# A nanobody interface on a halobacterial cupin

A surface that mixes acidic and basic side chains with small polar residues and scattered hydrophobic ones poses a problem of compromise: a binder must match charges and cover nonpolar patches without burying polar groups unpaired. The target here, a cupin domain-containing protein from Halobacteria, offers such a site across its strands and loops. Structures and outcomes alike are computed, not measured, with each effect reflecting how a model rates a predicted interface.

Target sequence: MSDEYSIVRVDDVEPKPSKSSGTDHVDLVEQLGCTEMRPKVWYLSPGDAMSYHRQTEQEELYYVLRGPGRMKIAGELLDVPEGTAVRIPPETNRQVLNDTDSEHVWLIVGAPPATDDGRPASGDD

Starting nanobody (VHH, 121 residues): QVQLVESGGGLVQAGGSLRLSCAASGFTLRIIDEWWYRQAPGKEREWVAAIQAKHGITWYADSVKGRFTISRDNAKNTVYLQMNSLKPEDTAVYYCNVLAIGRGGRATEYWGQGTQVTVSA

Predicted starting complex, target first:
Amino acid sequence: MSDEYSIVRVDDVEPKPSKSSGTDHVDLVEQLGCTEMRPKVWYLSPGDAMSYHRQTEQEELYYVLRGPGRMKIAGELLDVPEGTAVRIPPETNRQVLNDTDSEHVWLIVGAPPATDDGRPASGDD
Amino acid sequence: QVQLVESGGGLVQAGGSLRLSCAASGFTLRIIDEWWYRQAPGKEREWVAAIQAKHGITWYADSVKGRFTISRDNAKNTVYLQMNSLKPEDTAVYYCNVLAIGRGGRATEYWGQGTQVTVSA
Repeated sequence: MSDEYSIVRVDDVEPKPSKSSGTDHVDLVEQLGCTEMRPKVWYLSPGDAMSYHRQTEQEELYYVLRGPGRMKIAGELLDVPEGTAVRIPPETNRQVLNDTDSEHVWLIVGAPPATDDGRPASGDD
Repeated sequence: QVQLVESGGGLVQAGGSLRLSCAASGFTLRIIDEWWYRQAPGKEREWVAAIQAKHGITWYADSVKGRFTISRDNAKNTVYLQMNSLKPEDTAVYYCNVLAIGRGGRATEYWGQGTQVTVSA
């Protein structure tokens, strides 16, 4: 069995704006060659928000690397302090936002791997 | 207190057009994003279109893509939903929803009371 691994220093990678929200991110799937998960590091400037959306296949882990974090989940606005982990199953609507004066940083990991899995929020929330 | 007021609804024949407006009052809102939802009788409320204020990125439900256009007029603090090629299936009460940073510096969600759109065959 191979013990192959990969290492990247995220700070050495230039973030790119996402097409869905314009929010800067580093895509670790490409940087690390991930096969079973889709990790990304997201950078939110003051007033930034990701889209309010859902996934159709992927379960996602959201982790606040630099907070304070804020999320809308299933219609409810929540504080997500630094160092907090949030698990969100497929179909649950979610949005990350920055309503503070400083940069927020999130690690977001989706699995199983899927491309173009995100859809705009649905339902009454 | 902040209030959202939808307007521009009404009765229209299939194939026609309407433009909905959502005007915010109550000052000093920094809009993060704005959504139009609709709810037909006996059905769950569904999203229709959204616009992100900072980057102007828009999203549309598949059922309205190519027919509806969401836009903002920042000077009037108003968002619009231009609805073209209307179908009877578009009949619903349309609600605007705004996520905005108000006084106190935290994001808050606001809903309007809705405007009726009726599309006759």

Numbering runs sequentially along each chain, not by an antibody scheme. Residues belong to the binder unless marked as the target's. Each design is made from, and compared with, the working design, the best found so far.

## Polar contacts of the CDR loops

The first design combines Q52N in CDR2 with R106K in CDR3 and ranks about the same, so the start remains the working design. Q52 hydrogen-bonds to the backbone of target S21 and A49, which the shorter asparagine hardly reaches. R106 forms salt bridges with target D79 and D99 while lying near the like-charged target R70; lysine keeps only the bridge to D79. The lost contacts appear dispensable in this combination.

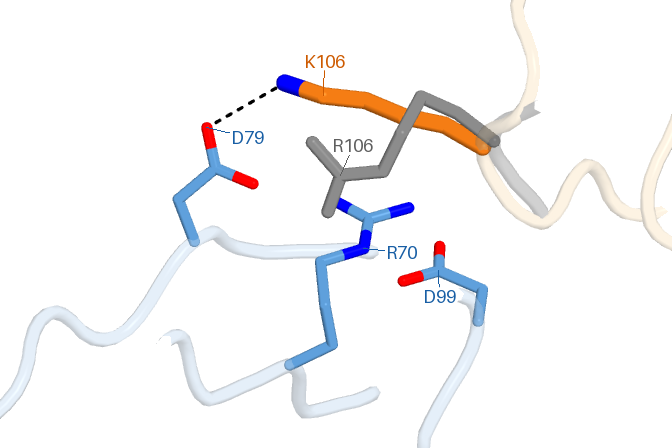
R106K beside target R70, D79 and D99, with the old side chain gray, the new one orange and target residues blue. The close-ups each come from a single predicted structure, whose polar contacts are dashed; the description keeps to bonds found in a majority of the models.

With A107N and E109K, both in CDR3, computed binding goes down sharply, and neither is kept. The backbone of A107 hydrogen-bonds to target R70 and D99, and E109 pairs with target K72. The model cannot place the variant reliably, so explanations are inferred: lysine would face a like charge, and asparagine may crowd a close backbone approach.

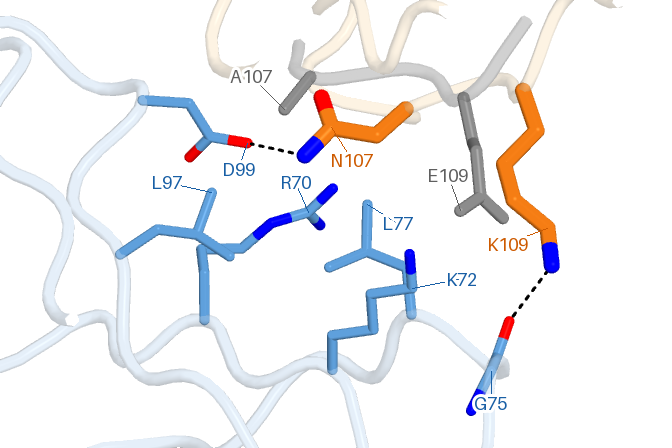
A107N and E109K with target R70, K72, L77 and D99.

D33Q in CDR1 and K54G in CDR2 give a far poorer predicted binder, also discarded. In the working design, D33 hydrogen-bonds to target Q95, while K54 lies against target D48 and forms a salt bridge with it. Again no dependable pose emerges. Glycine cannot supply the salt bridge and glutamine alters both reach and charge, so either change could be responsible.

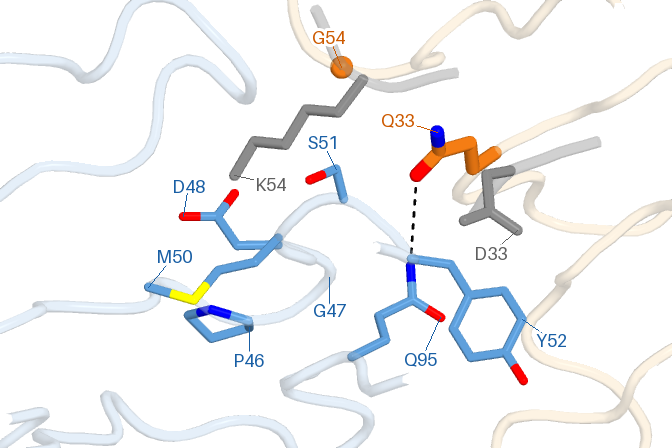
D33Q and K54G with target D48, Y52 and Q95.

## Packing at target Y52 and D99

The design carrying W35I in CDR1 and Q52G in CDR2 ranks better and becomes the working design. Tryptophan contacts target Y52 and A121, whereas isoleucine retains only Y52. Glycine gives up the glutamine's hydrogen bonds, and framework R45 gains a backbone hydrogen bond to target G123. Smaller side chains may let the surfaces settle together, although the two changes cannot be credited separately.

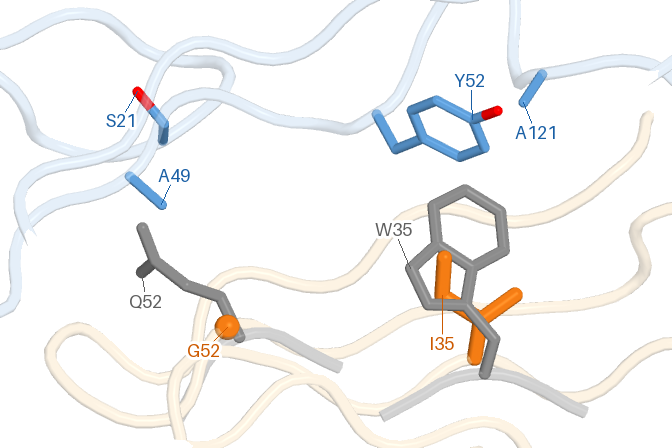
W35I and Q52G with target S21, A49, Y52 and A121.

After I101V and T108E in CDR3, predicted affinity is higher, and both are carried forward. Valine rests against target D99 as isoleucine did, and position 108 only grazes target L77 before and after. Elsewhere, R30 in CDR1 comes to lie against target P46 and G47, while the bond from R45 to target G123 disappears. The contacts at the changed positions do not explain the gain.

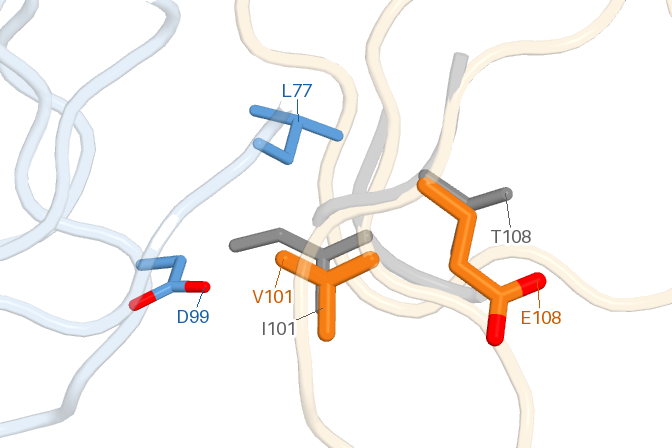
I101V and T108E with target L77 and D99.

## CDR3 along the target's charged residues

The modelled interface deteriorates greatly with R30N in CDR1 and R106S in CDR3, and the pair is dropped. Asparagine loses the packing on target P46 and G47, along with R30's salt bridge to target D101. Serine is too short and lacks the charge to bridge target D79 and D99. Removing positive charges from an acidic surface plausibly accounts for the decline.

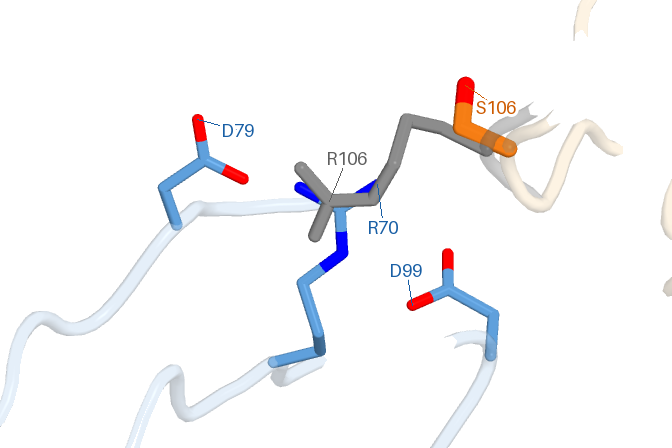
R106S with target R70, D79 and D99.

I57V in CDR2 together with R106P ranks worse, leaving the working design unchanged. Valine preserves isoleucine's packing on target S20 and S21, but proline forfeits the arginine's salt bridges and constrains the backbone. Position 106 is the likelier cause: lysine is tolerated there, whereas both designs with an uncharged replacement decline.

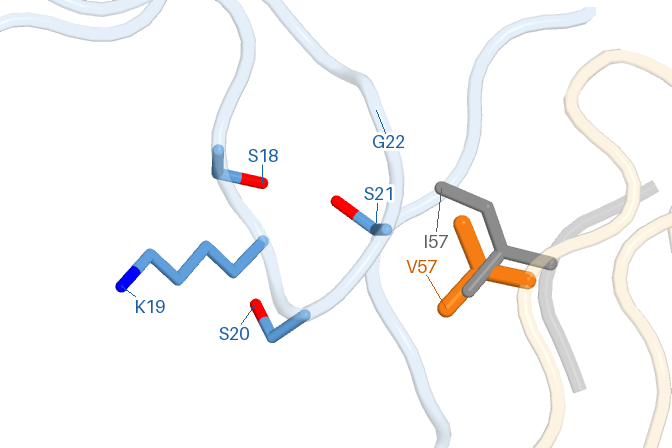
I57V beside target S20 and S21.

Computed binding is essentially unchanged by R103G and E109L in CDR3, which are not retained. Position 103 has no lasting target contact as either residue. Leucine gives up the salt bridge to target K72 but packs against that lysine and target L77, and L99 gains contact with target L97. Nonpolar contact may thus substitute for the charge pair.

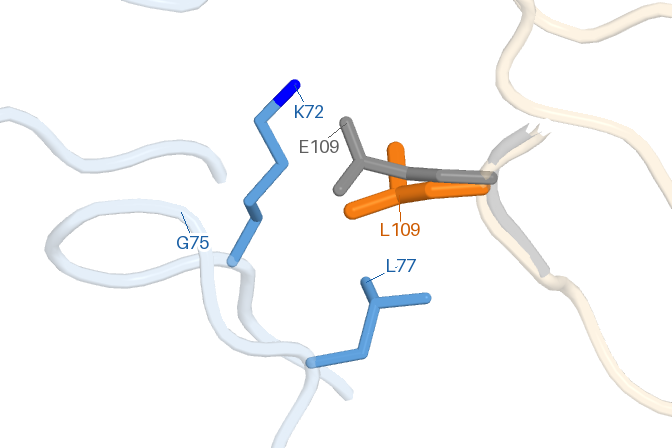
E109L with target K72 and L77.

A107K with E108R, again in CDR3, makes a much poorer predicted binder and is set aside. The model finds no convincing placement for it. Alanine sits tightly against target D99 and the glutamate only skims target L77; their replacements bring bulk and positive charge near target R70 and K72. Both designs that enlarge A107 fare badly, suggesting limited room, though each carries a second change toward positive charge.

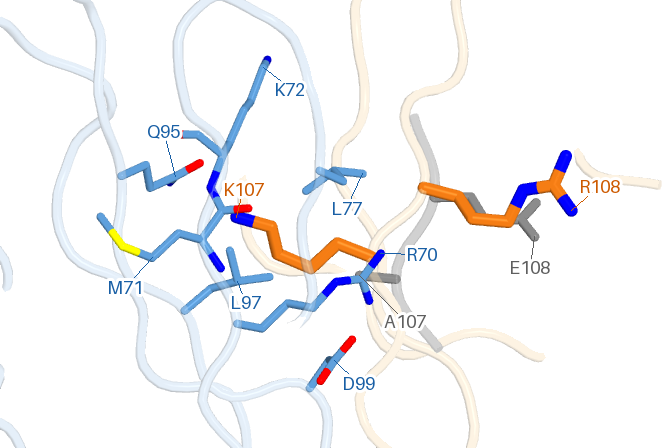
A107K and E108R, laid onto the working design's pose, with target R70, K72, L77 and D99.

## The target's serine loop, Y52 and leucine patch

The modelled interface improves with W59N in CDR2 and L99V in CDR3, and this becomes the working design. Asparagine keeps the hydrogen bond to the backbone of target S20 while shedding tryptophan's packing on target S20 and S51. Valine leaves target L77 and only brushes target L97, against which I32 in CDR1 now packs. R30 also loses its packing on target P46 and G47. Reduced bulk may again allow a better fit.

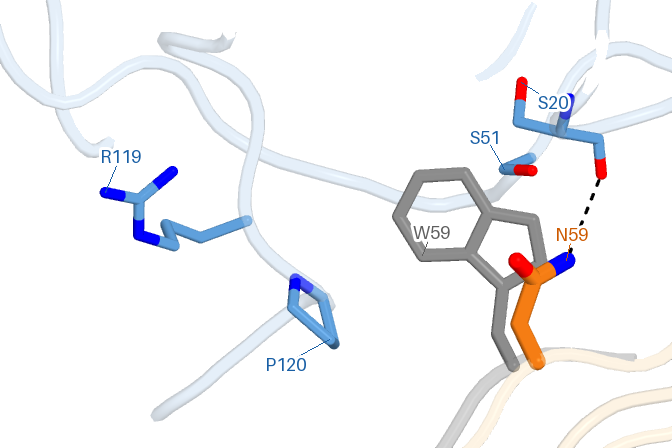
W59N with target S20, S51 and P120.

For I35W in CDR1 with N59M in CDR2, predicted affinity is far lower, and neither change is adopted. Tryptophan contacts target Y52 just as isoleucine does. Methionine packs on target S51 and P120 but has no side-chain donor to maintain the bond to target S20. Both tryptophan and asparagine provide one at position 59, so that bond may matter more than the packing.

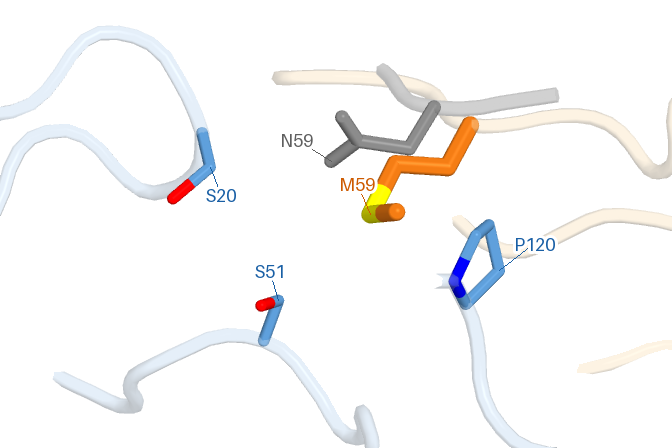
N59M with target S20, S51 and P120.

Pairing I35W with V99L in CDR3 ranks worse, so the working design stands. Position 35 still meets target Y52. Leucine reaches target L77 and L97, more than valine does, but I32 loses its contact with target L97. The larger residues may interfere with their neighbours' fit.

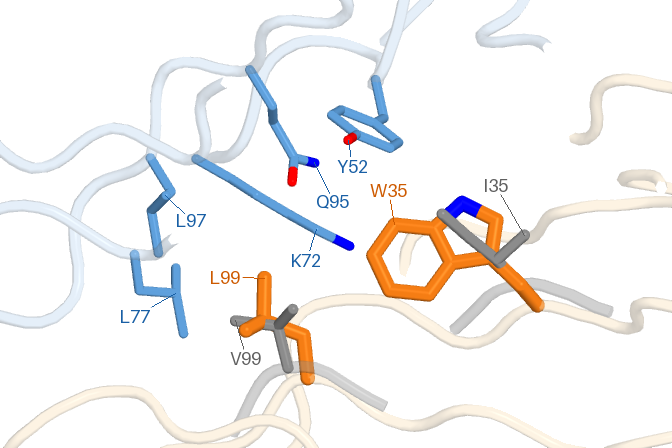
V99L and I35W with target Y52, L77 and L97.

Computed binding also goes down when I35W accompanies R103G in CDR3, and this pair too is discarded. The contact with target Y52 persists, and position 103 stays clear of the target. Because R103G appeared earlier in a neutral design, tryptophan is the probable cause. Every design restoring it declines, although the contacts do not reveal why.

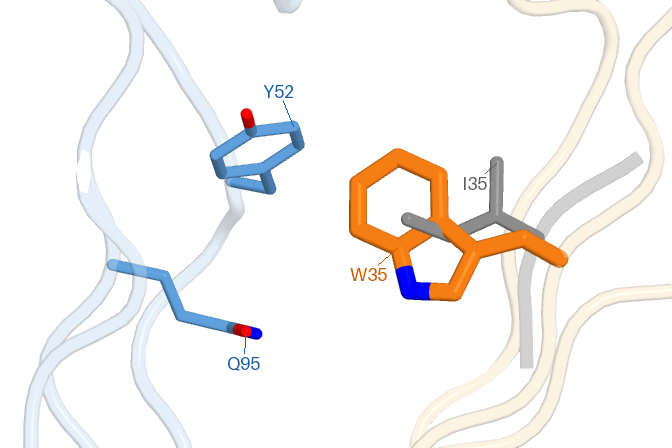
I35W with target Y52 and Q95.

## Basic side chains at target D79 and D48

G105E and R106K in CDR3 leave predicted affinity about level and are not taken up. Position 105 scarcely meets target D99 with either residue. Lysine once more keeps the salt bridge to target D79 and loses the one to target D99, suggesting that a positive charge reaching D79 suffices.

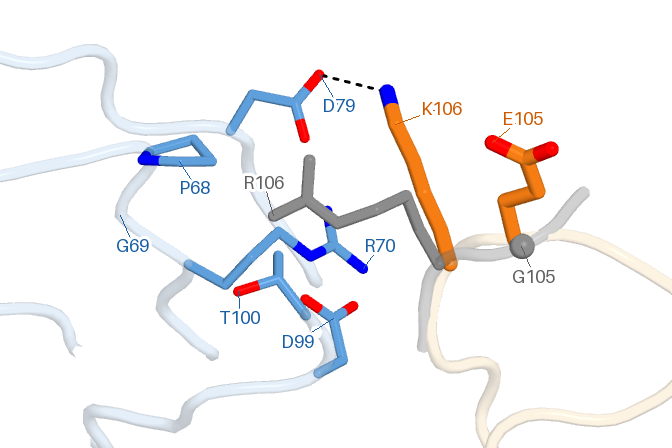
R106K and G105E with target R70, D79 and D99.

K54R and N59T, both in CDR2, yield a poorer predicted binder, and the working design is kept. By this stage K54 hydrogen-bonds to target S45 and the backbone of target P46. Arginine exchanges these bonds for a salt bridge with target D48, while still packing on target G47 and D48. Threonine loses the bond to target S20. Either loss could explain the decline.

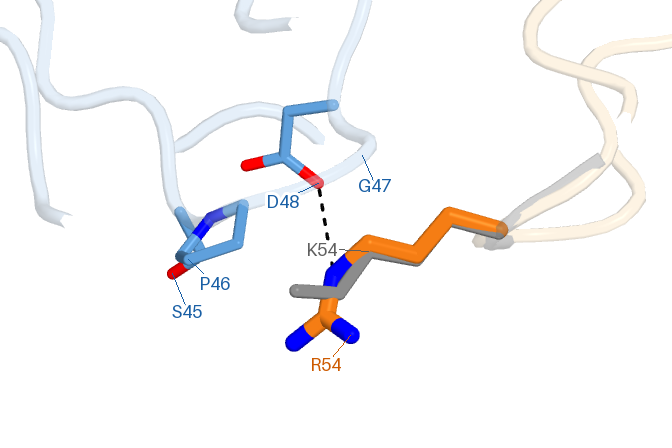
K54R with target S45, P46, G47 and D48.

## The interface as a whole

The best design carries W35I, Q52G, W59N, L99V, I101V and T108E. It ranks far better than the start, and its interface is predicted with confidence.

Final sequence: QVQLVESGGGLVQAGGSLRLSCAASGFTLRIIDEIWYRQAPGKEREWVAAIGAKHGITNYADSVKGRFTISRDNAKNTVYLQMNSLKPEDTAVYYCNVVAVGRGGRAEEYWGQGTQVTVSA

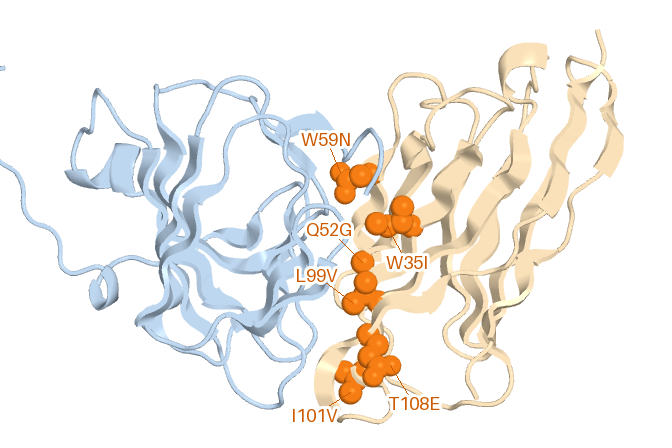
The final complex, with the target pale blue, the binder pale orange and side chains that differ from the start as orange spheres.

Since all changes come in pairs, preferences at single positions remain inferences. The predictions favor a long basic side chain at 106 reaching target D79, a small residue at 107 with its backbone bonded to target R70 and D99, and a donor at 59, such as asparagine, for the backbone of target S20. They support retaining D33 for target Q95 and K54 for the target loop from S45 to D48. Position 109 accepts glutamate or leucine beside target K72.

For packing, the favored arrangement places isoleucine at 35 against target Y52, small residues at 52, 99 and 101, I32 on target L97, an aliphatic residue at 57 on target S20 and S21, and framework W47 on target P120 and A121. The predictions argue against tryptophan at 35, bulk at 107, added positive charge at 107 to 109, and giving up the charge at 106 or the hydrogen bond at 59.